The target is a killer toxin Kp4 domain-containing protein from Leotiomycetes, possibly just one domain of it: MQFPLFAAAVAIFATGAVARNCKEDIYYCGYNLLSVGNYANQIQDAMAAVGRGGQDSSDVVFLCLGGSNGDIKFDEQCSGDCVDAGTDKSDHC

The starting design is an 88-residue minibinder: NKEEIKNFLNILEQIEKNFGDSPYGFAGFKLFWKYVKHKNPDLFKELAKEVAKKMGISEAKAKAGPDDEEEFKKMKKIVKDILKKKLQ

Here is the predicted structure of the unmutated complex.
């Protein structure tokens, strides 16, 4: 499977058969979570939980908590660009 | 290449389906714009150039993304139309 975005393609295909959760204990930039799956709702929820609802989440670091829904938690707002560390590595500011 | 463009379009359309033009849709578009910049910088520059042309703004401003609801709505429509055209 050449496209890690195939989990996003599951949203296109409209089957949940290959929905991918984020990896437990890995940190993700907000923009990078879109490559994992349809995290827009969970990002909004995580931002709202710390009083930041509706704010730009692109350069926020989220912690993947795991679980059946691939839950995420706000960790840190970067002052600059959030850095994509690559597959299976924690992103960081 | 066309699969990646299709994926970008699908992400944008899912954000639109879930949030519309609400403040959450606006935040989602900014998130999407940063994602495109990171994932395919050449396409991002091309899209930003077309946005700048169609909105009468600088390329730097287009790359920075929308600052208000009106810019957001215009940019979203322009980007969506360009991505659709590239698939057809």

The binder's second helix supplies most of the starting interface. It runs from target Gln44 and the Gly53–Ser58 loop, past the target helix bearing Tyr31 and Leu34, to target Asp59, Asp81 and Asp84. From the first helix, binder Phe19 rests against target Ala40, Asn41 and Gln44.

All structures and binding changes here are computed, and none is confirmed by measurement. Each trial alters the baseline, the best design so far. Residues are the binder's unless marked as the target's.

Trial 1 makes E3D, K6F, Y24D and K30Q. Glu3 and Lys6 have no steady target contact. Tyr24 lies against target Gln44, Gly53 and Gly54, while Lys30 touches target Asp56 and hydrogen-bonds with target Ser58. Does this variant at least match the baseline?

Prediction: No, it falls short, with no reliable bound structure. Losing an aromatic ring and a positive charge beside an acidic loop may both contribute.

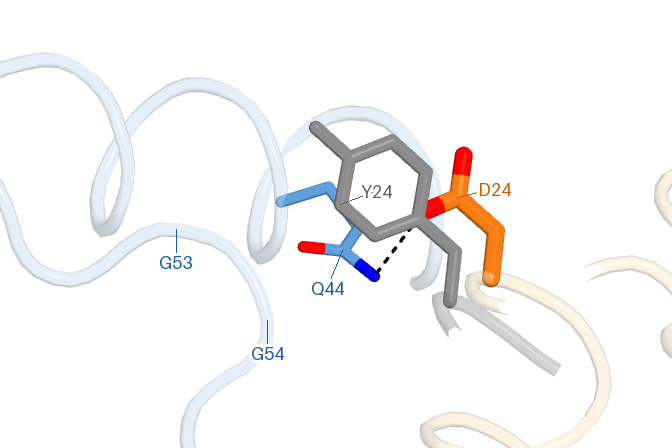
Y24D beside target Gln44, Gly53 and Gly54, with the old side chain gray, the new one orange and target residues blue. The close-ups each come from a single predicted structure, whose polar contacts are dashed; the description keeps to bonds found in a majority of the models.

Trial 2 pairs Y24L with L31V. Tyr24 covers target Gln44 and the two glycines, and Leu31 nestles among target Gly30, Tyr31, Leu34 and Ser58. Is binding stronger or weaker?

Prediction: Weaker, and the binder's placement is uncertain. Both replacements are hydrophobic, but valine may be too short for this hollow, and leucine lacks tyrosine's flat face.

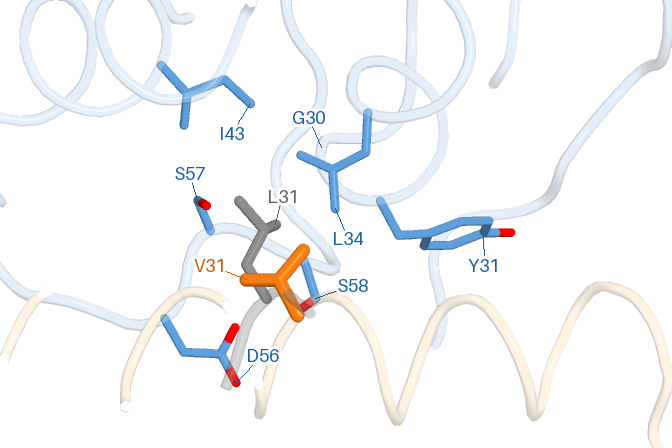
L31V among target Gly30, Tyr31, Leu34 and Ser58.

Trial 3 combines A27V, K30Y, L31Y and H38N. Ala27 touches target Gly54, Lys30 meets target Asp56, and Leu31 occupies its hollow. His38 lies on target Tyr31 and hydrogen-bonds to target Asp84. How is binding affected?

Prediction: Negatively, and no dependable pose emerges. Three larger side chains may crowd the closely fitting helix.

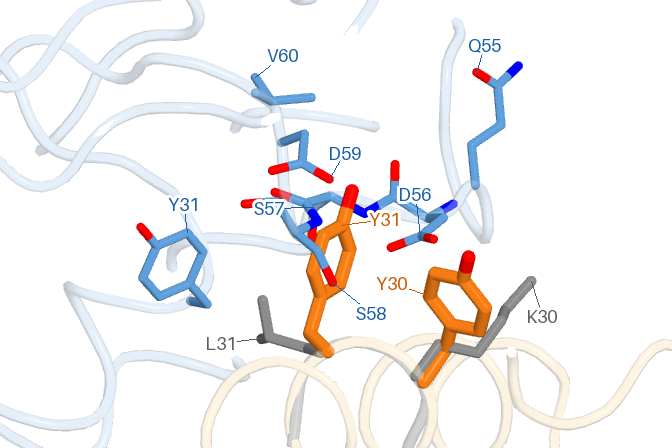
L31Y and K30Y laid onto the earlier design's pose, near target Tyr31, Asp56 and Ser58.

Trial 4 makes G28L, K30R, K34R and Y35Q. Gly28 grazes target Gln44, and Lys30 meets target Asp56. Lys34 forms salt bridges with target Asp59 and Asp81, and Tyr35 rests on target Tyr31, Leu34 and Ser35. Is this an upgrade?

Prediction: No, it is a downgrade, with an unresolved binding position. The arginines preserve charge, so altered shape is a plausible cause, though four substitutions share the suspicion.

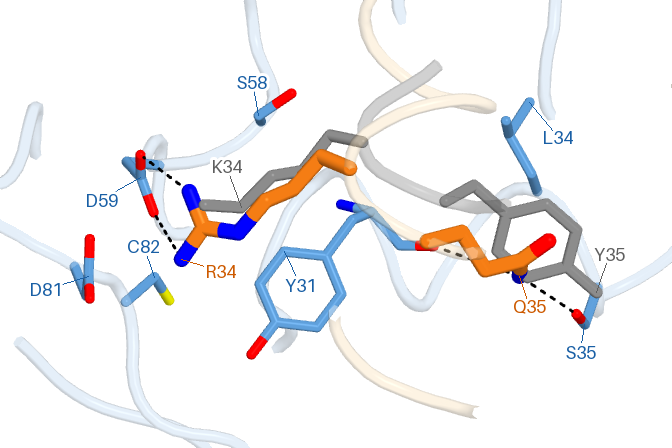
K34R and Y35Q near target Tyr31, Leu34, Asp59 and Asp81.

Trial 5 pairs N7R with F32S. Asn7, in the first helix, has no steady target contact, and Phe32 only brushes target Leu34. Does this do anything to binding?

Prediction: Yes, it strengthens it greatly, and the variant becomes the baseline. Arg7 hydrogen-bonds to target Asn38 and the backbone of target Leu34 and Gly37, while Ser32 stays marginal. Ile15 gains contact with target Ala40, and Tyr35 loses target Tyr31. Arginine's reach and multiple hydrogen-bond donors probably suit the end of this target helix, although F32S may also contribute.

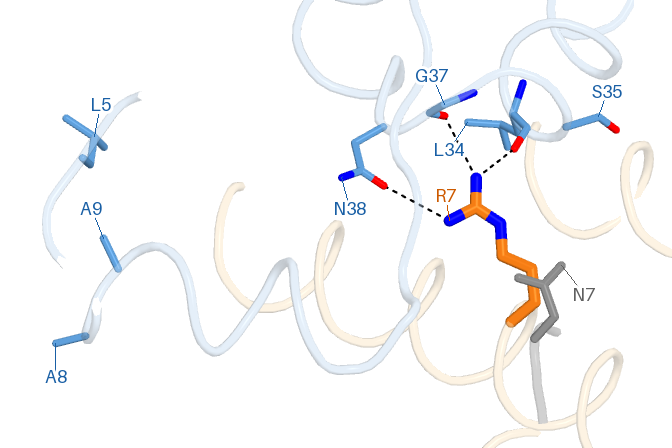
N7R near target Leu34, Gly37 and Asn38.

Trial 6 makes Y24H and F26K. Tyr24 lies on target Gln44, Gly53 and Gly54, with a backbone hydrogen bond to the glutamine. Phe26 has no steady contact. Would you regret ordering this variant?

Prediction: Probably, since binding gets worse. His24 keeps those contacts and adds a hydrogen bond to the backbone of target Gly54, while Lys26 stays off the interface. The contacts do not explain the loss.

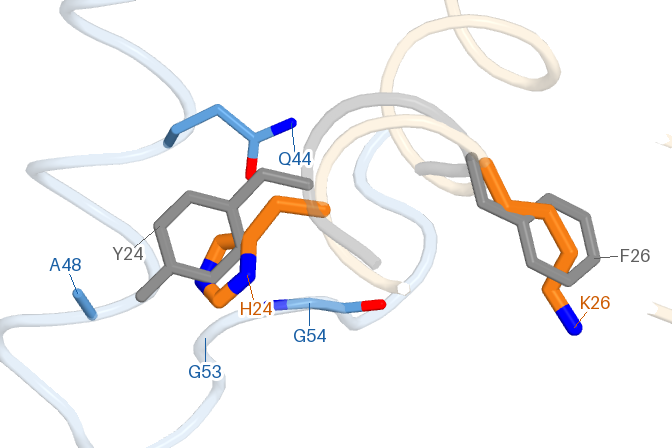
Y24H and F26K, with target Gln44, Gly53 and Gly54.

Trial 7 combines R7N, N10H, A27H and Y35M. Arg7 holds target Leu34, Gly37 and Asn38, and Asn10 grazes that same asparagine. Ala27 touches target Gly54, and Tyr35 covers target Leu34 and Ser35. Does the variant clear the baseline's bar?

Prediction: No, it falls far short and has no trustworthy pose. Asparagine probably cannot reach arginine's partners, and histidine may be too bulky at position 27.

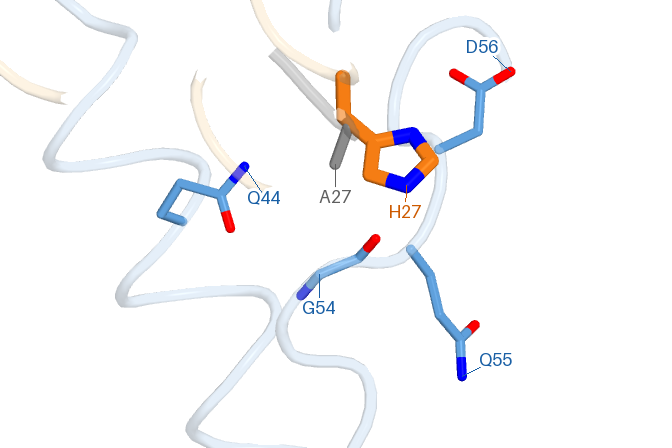
A27H beside target Gln44, Gly54 and Asp56.

Trial 8 pairs N18D with P23I. Asn18 touches and hydrogen-bonds to target Asn41, while Pro23 skims target Gly54. Which word fits the binding, stronger or weaker?

Prediction: Stronger, and both substitutions carry forward. Ile23 settles against target Gly54, whereas Asp18 now only grazes target Asn41. Better coverage of the glycine loop may outweigh the lost hydrogen bond.

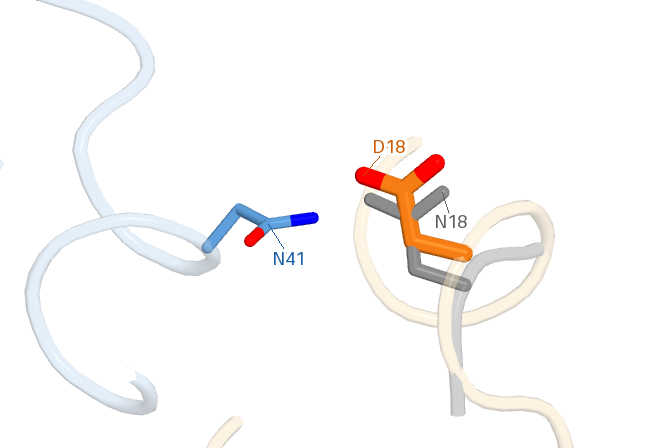
N18D beside target Asn41.

Trial 9 makes R7E, Y24I, A27S and Y35H. In this baseline, Arg7 bonds to the backbone of target Leu34. Tyr24 and Ala27 lie on target Gly54, and Tyr35 on target Leu34 and Ser35. What happens to binding?

Prediction: It suffers badly, and the binder shifts. Ile24 moves onto target Ala40, Asn41 and Gln44, while Glu7 and Ser27 make only glancing contact. Ile15, Phe19 and Lys30 lose contacts. His35 gains a hydrogen bond and Lys39 a salt bridge to target Asp84, apparently too little to compensate. Glutamate's inability to donate hydrogen bonds as arginine does may contribute.

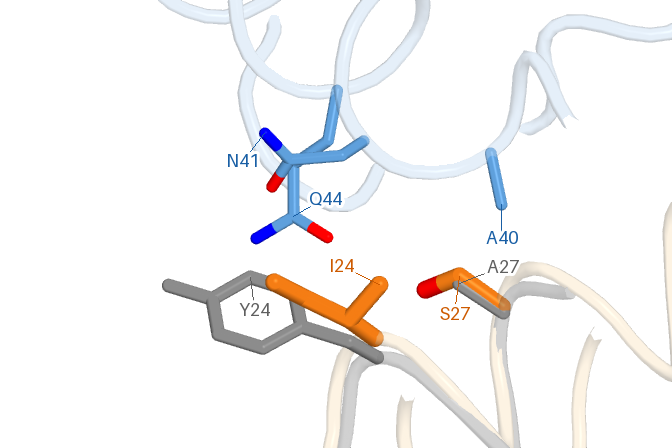
Y24I and A27S near target Ala40, Asn41 and Gln44, with the old binder laid onto the new pose.

Trial 10 pairs K34P with H38E. Lys34 bridges target Asp59 and Asp81, His38 bonds to target Asp84, and both lean on target Tyr31. Is this a step up from the baseline?

Prediction: No, it is a large step down, with no convincing complex. Proline removes the positive charge and tends to break helices, while glutamate is probably repelled by this acidic patch.

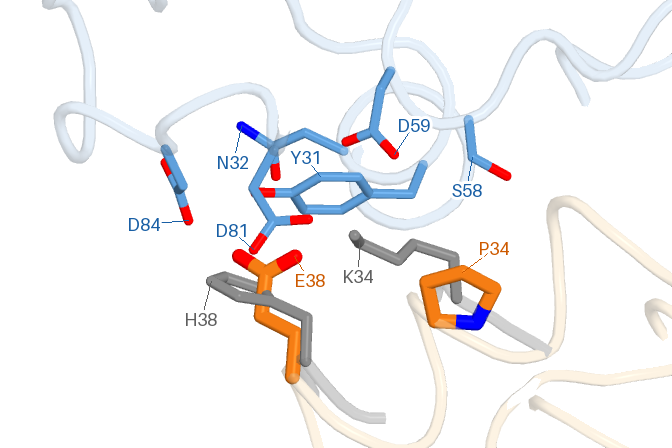
K34P and H38E laid onto the earlier design's pose, near target Tyr31, Asp59, Asp81 and Asp84.

Trial 11 makes R7Y and Y35P. Arg7 bonds to the backbone of target Leu34, and Tyr35 rests on target Leu34 and Ser35. Does binding change at all?

Prediction: Yes, it weakens sharply, leaving the pose in doubt. Tyrosine is probably a poor stand-in for arginine's flexible, charged arm, and proline may distort the second helix.

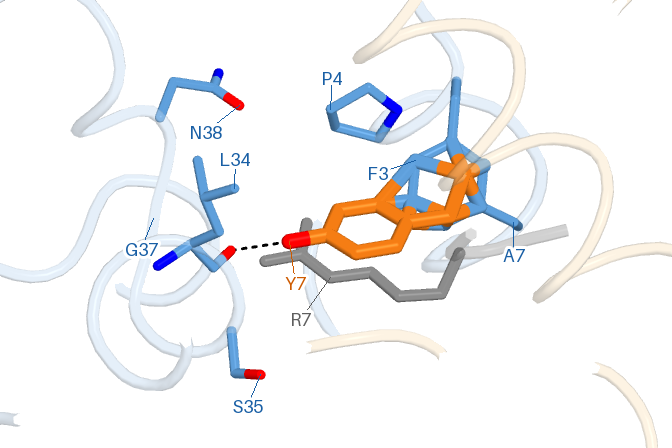
R7Y near target Leu34, Gly37 and Asn38.

Trial 12 combines Y24H, F26K, A64K and K76R. Tyr24 still covers target Gln44, Gly53 and Gly54. Phe26 has no steady contact, nor do Ala64 and Lys76 in the fourth and fifth helices. Would ordering this variant be a cause for regret?

Prediction: No, binding improves, and this is the new baseline. His24 hydrogen-bonds to target Gln44 and lies against it and target Gly53, while the other three stay off the target. Y24H and F26K also appear in trial 6, so the different result may reflect the two added substitutions or the intervening N18D and P23I.

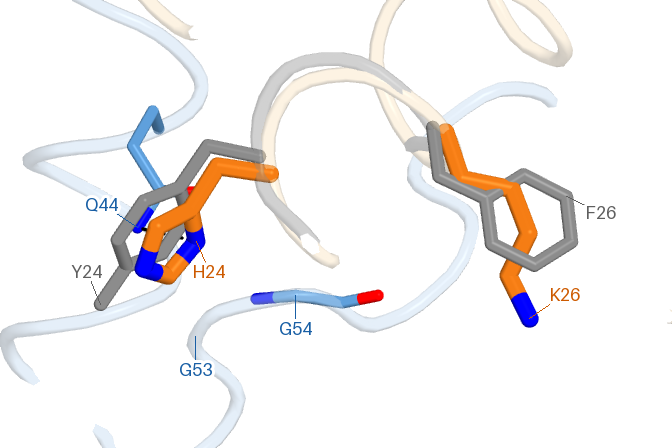
Y24H and F26K, with target Gln44, Gly53 and Gly54.

Trial 13 pairs I11V with I23F. Ile11 presses on target Leu34, and Ile23 on target Gly54. Is the variant at least as good as the baseline?

Prediction: No, it is much worse. Phe23 keeps the glycine contact, but Val11 scarcely reaches the leucine. Shortening this hydrophobic contact is a likely cost, although the bulkier ring could matter too.

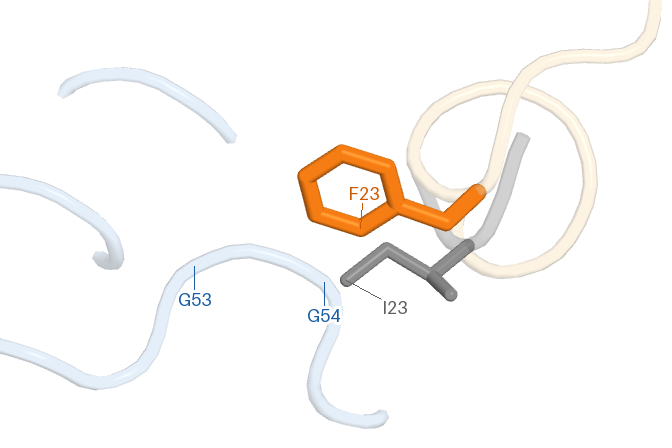
I23F beside target Gly53 and Gly54.

Trial 14 makes K2R, K63M, D68S and E69L. Lys2 is in the first helix, Lys63 in the fourth, Asp68 in a loop and Glu69 in the fifth helix. None steadily touches the target. Is binding stronger or weaker this time?

Prediction: Stronger, and all four join the baseline. The new residues make no steady contact either, but Arg7 regains hydrogen bonds to target Gly37 and Asn38. Any effect is presumably indirect, perhaps through the binder's fold or overall charge.

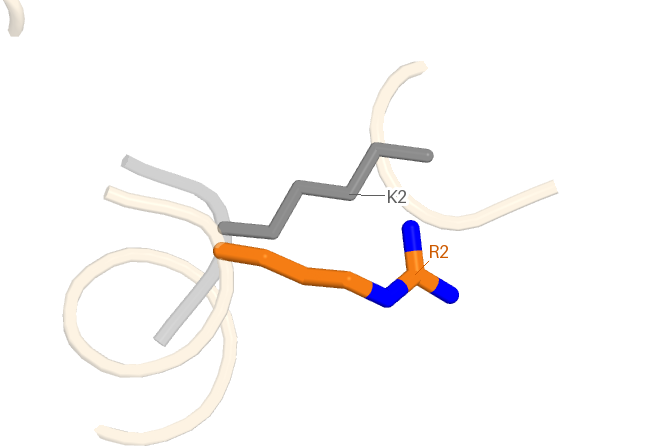
K2R, with no target residue close enough to be drawn.

Trial 15 pairs R7L with D18L. Arg7 bonds to target Leu34, Gly37 and Asn38, and Asp18, in this baseline, hydrogen-bonds to target Asn41. How does binding respond?

Prediction: Very negatively. Leu7 has no steady contact, Leu18 only skims target Ala40 and Asn41, and Ile11 loses target Leu34. Leucine side chains cannot hydrogen-bond, which probably loosens the first helix's hold.

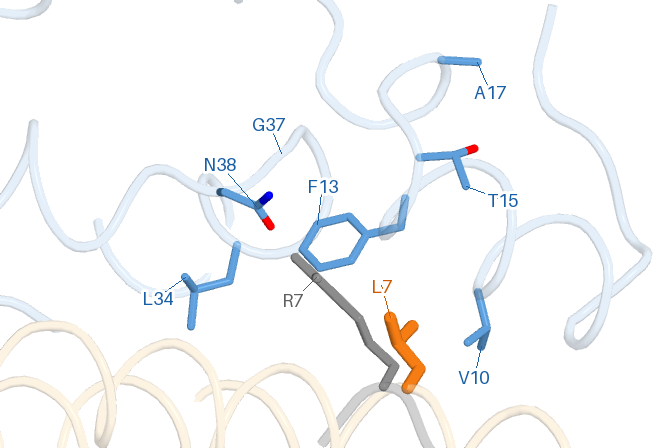
R7L near target Leu34, Gly37 and Asn38.

Trial 16 makes R7H and K30V. Arg7 has the same partners, while Lys30 touches target Asp56 and shares a backbone hydrogen bond with target Ser58. Does this upgrade the baseline?

Prediction: No, it is a downgrade. His7 bonds only to the backbone of target Leu34, and Val30 keeps the aspartate contact but loses the serine bond. His24 gains contact with target Gly54, yet the lost bonds and positive charges probably matter more.

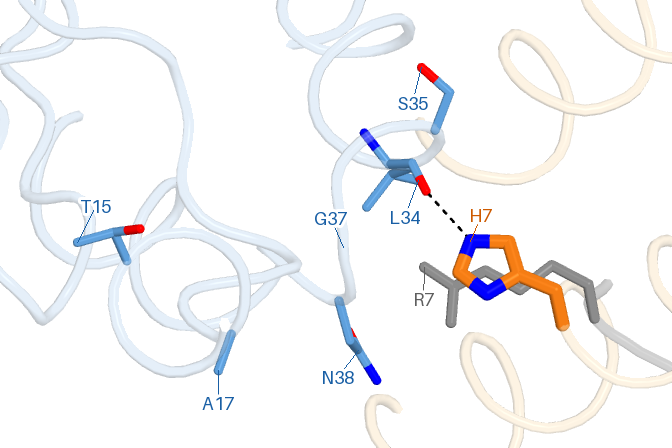
R7H near target Leu34, Gly37 and Asn38.

Trial 17 combines I11L, I15W, K34T and Y35V. Ile11 and Tyr35 touch target Leu34, Ile15 touches target Ala40, and Lys34 bridges target Asp59 and Asp81. Does this have any effect on binding?

Prediction: Yes, it weakens it greatly, and no clear binding position remains. Threonine cannot form the salt bridges, and the other three substitutions may spoil the hydrophobic fit.

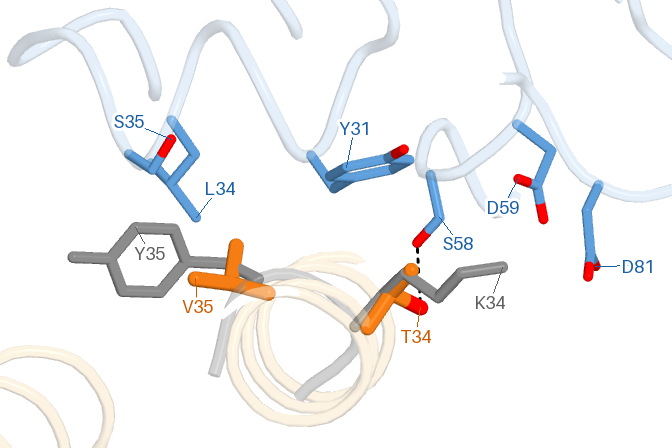
K34T and Y35V near target Leu34, Ser35, Asp59 and Asp81.

Trial 18 makes D18T, L31H, S32W and H38W. Asp18 bonds to target Asn41, and His38 to target Asp84. Leu31 fills its hollow, now including target Ile43, and Ser32 brushes target Leu34. Is this an order you would regret?

Prediction: Probably, as binding gets much worse and the pose is unreliable. Polar histidine may suit the largely hydrophobic hollow poorly, and the tryptophans may crowd the interface.

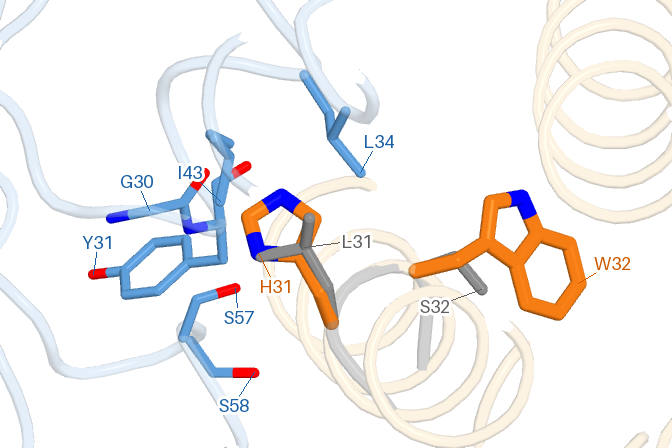
L31H and S32W laid onto the earlier design's pose, near target Tyr31, Leu34 and Ile43.

The best design overall comes from trial 14 and carries the substitutions of trials 5, 8, 12 and 14: NREEIKRFLNILEQIEKDFGDSIHGKAGFKLSWKYVKHKNPDLFKELAKEVAKKMGISEAKAMKGPDSLEEFKKMRKIVKDILKKKLQ

It is predicted to bind far better than the start, with a confidently modelled interface.

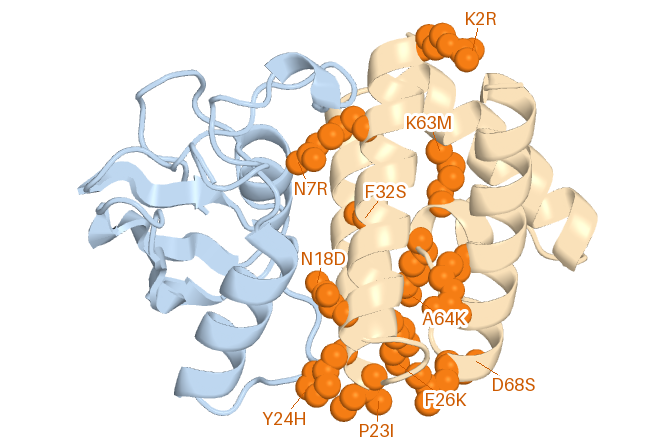
The final complex, with the target pale blue, the binder pale orange and side chains that differ from the start as orange spheres.

No substitution is tested alone, so the lessons for individual positions are inferences. On the first helix, the predictions favor arginine at position 7, donating hydrogen bonds to target Leu34, Gly37 and Asn38. They also favor polar Gln14 and Asp18 facing target Asn38 and Asn41, with hydrophobic Ile11, Ile15 and Phe19 against target Leu34, Ala40 and Gln44 respectively.

On the second helix, they favor Ile23, a tyrosine or histidine ring at 24 and small Ala27 along the target's glycine loop. Leu31 and Tyr35 supply the packing around target Leu34, while Lys30, Lys34 and His38 offer positive or hydrogen-bonding groups to the target's aspartates.

The predictions argue against replacing Arg7, shortening Ile11, resizing Leu31, putting proline at 34 or 35, and facing the acidic patch with another acid.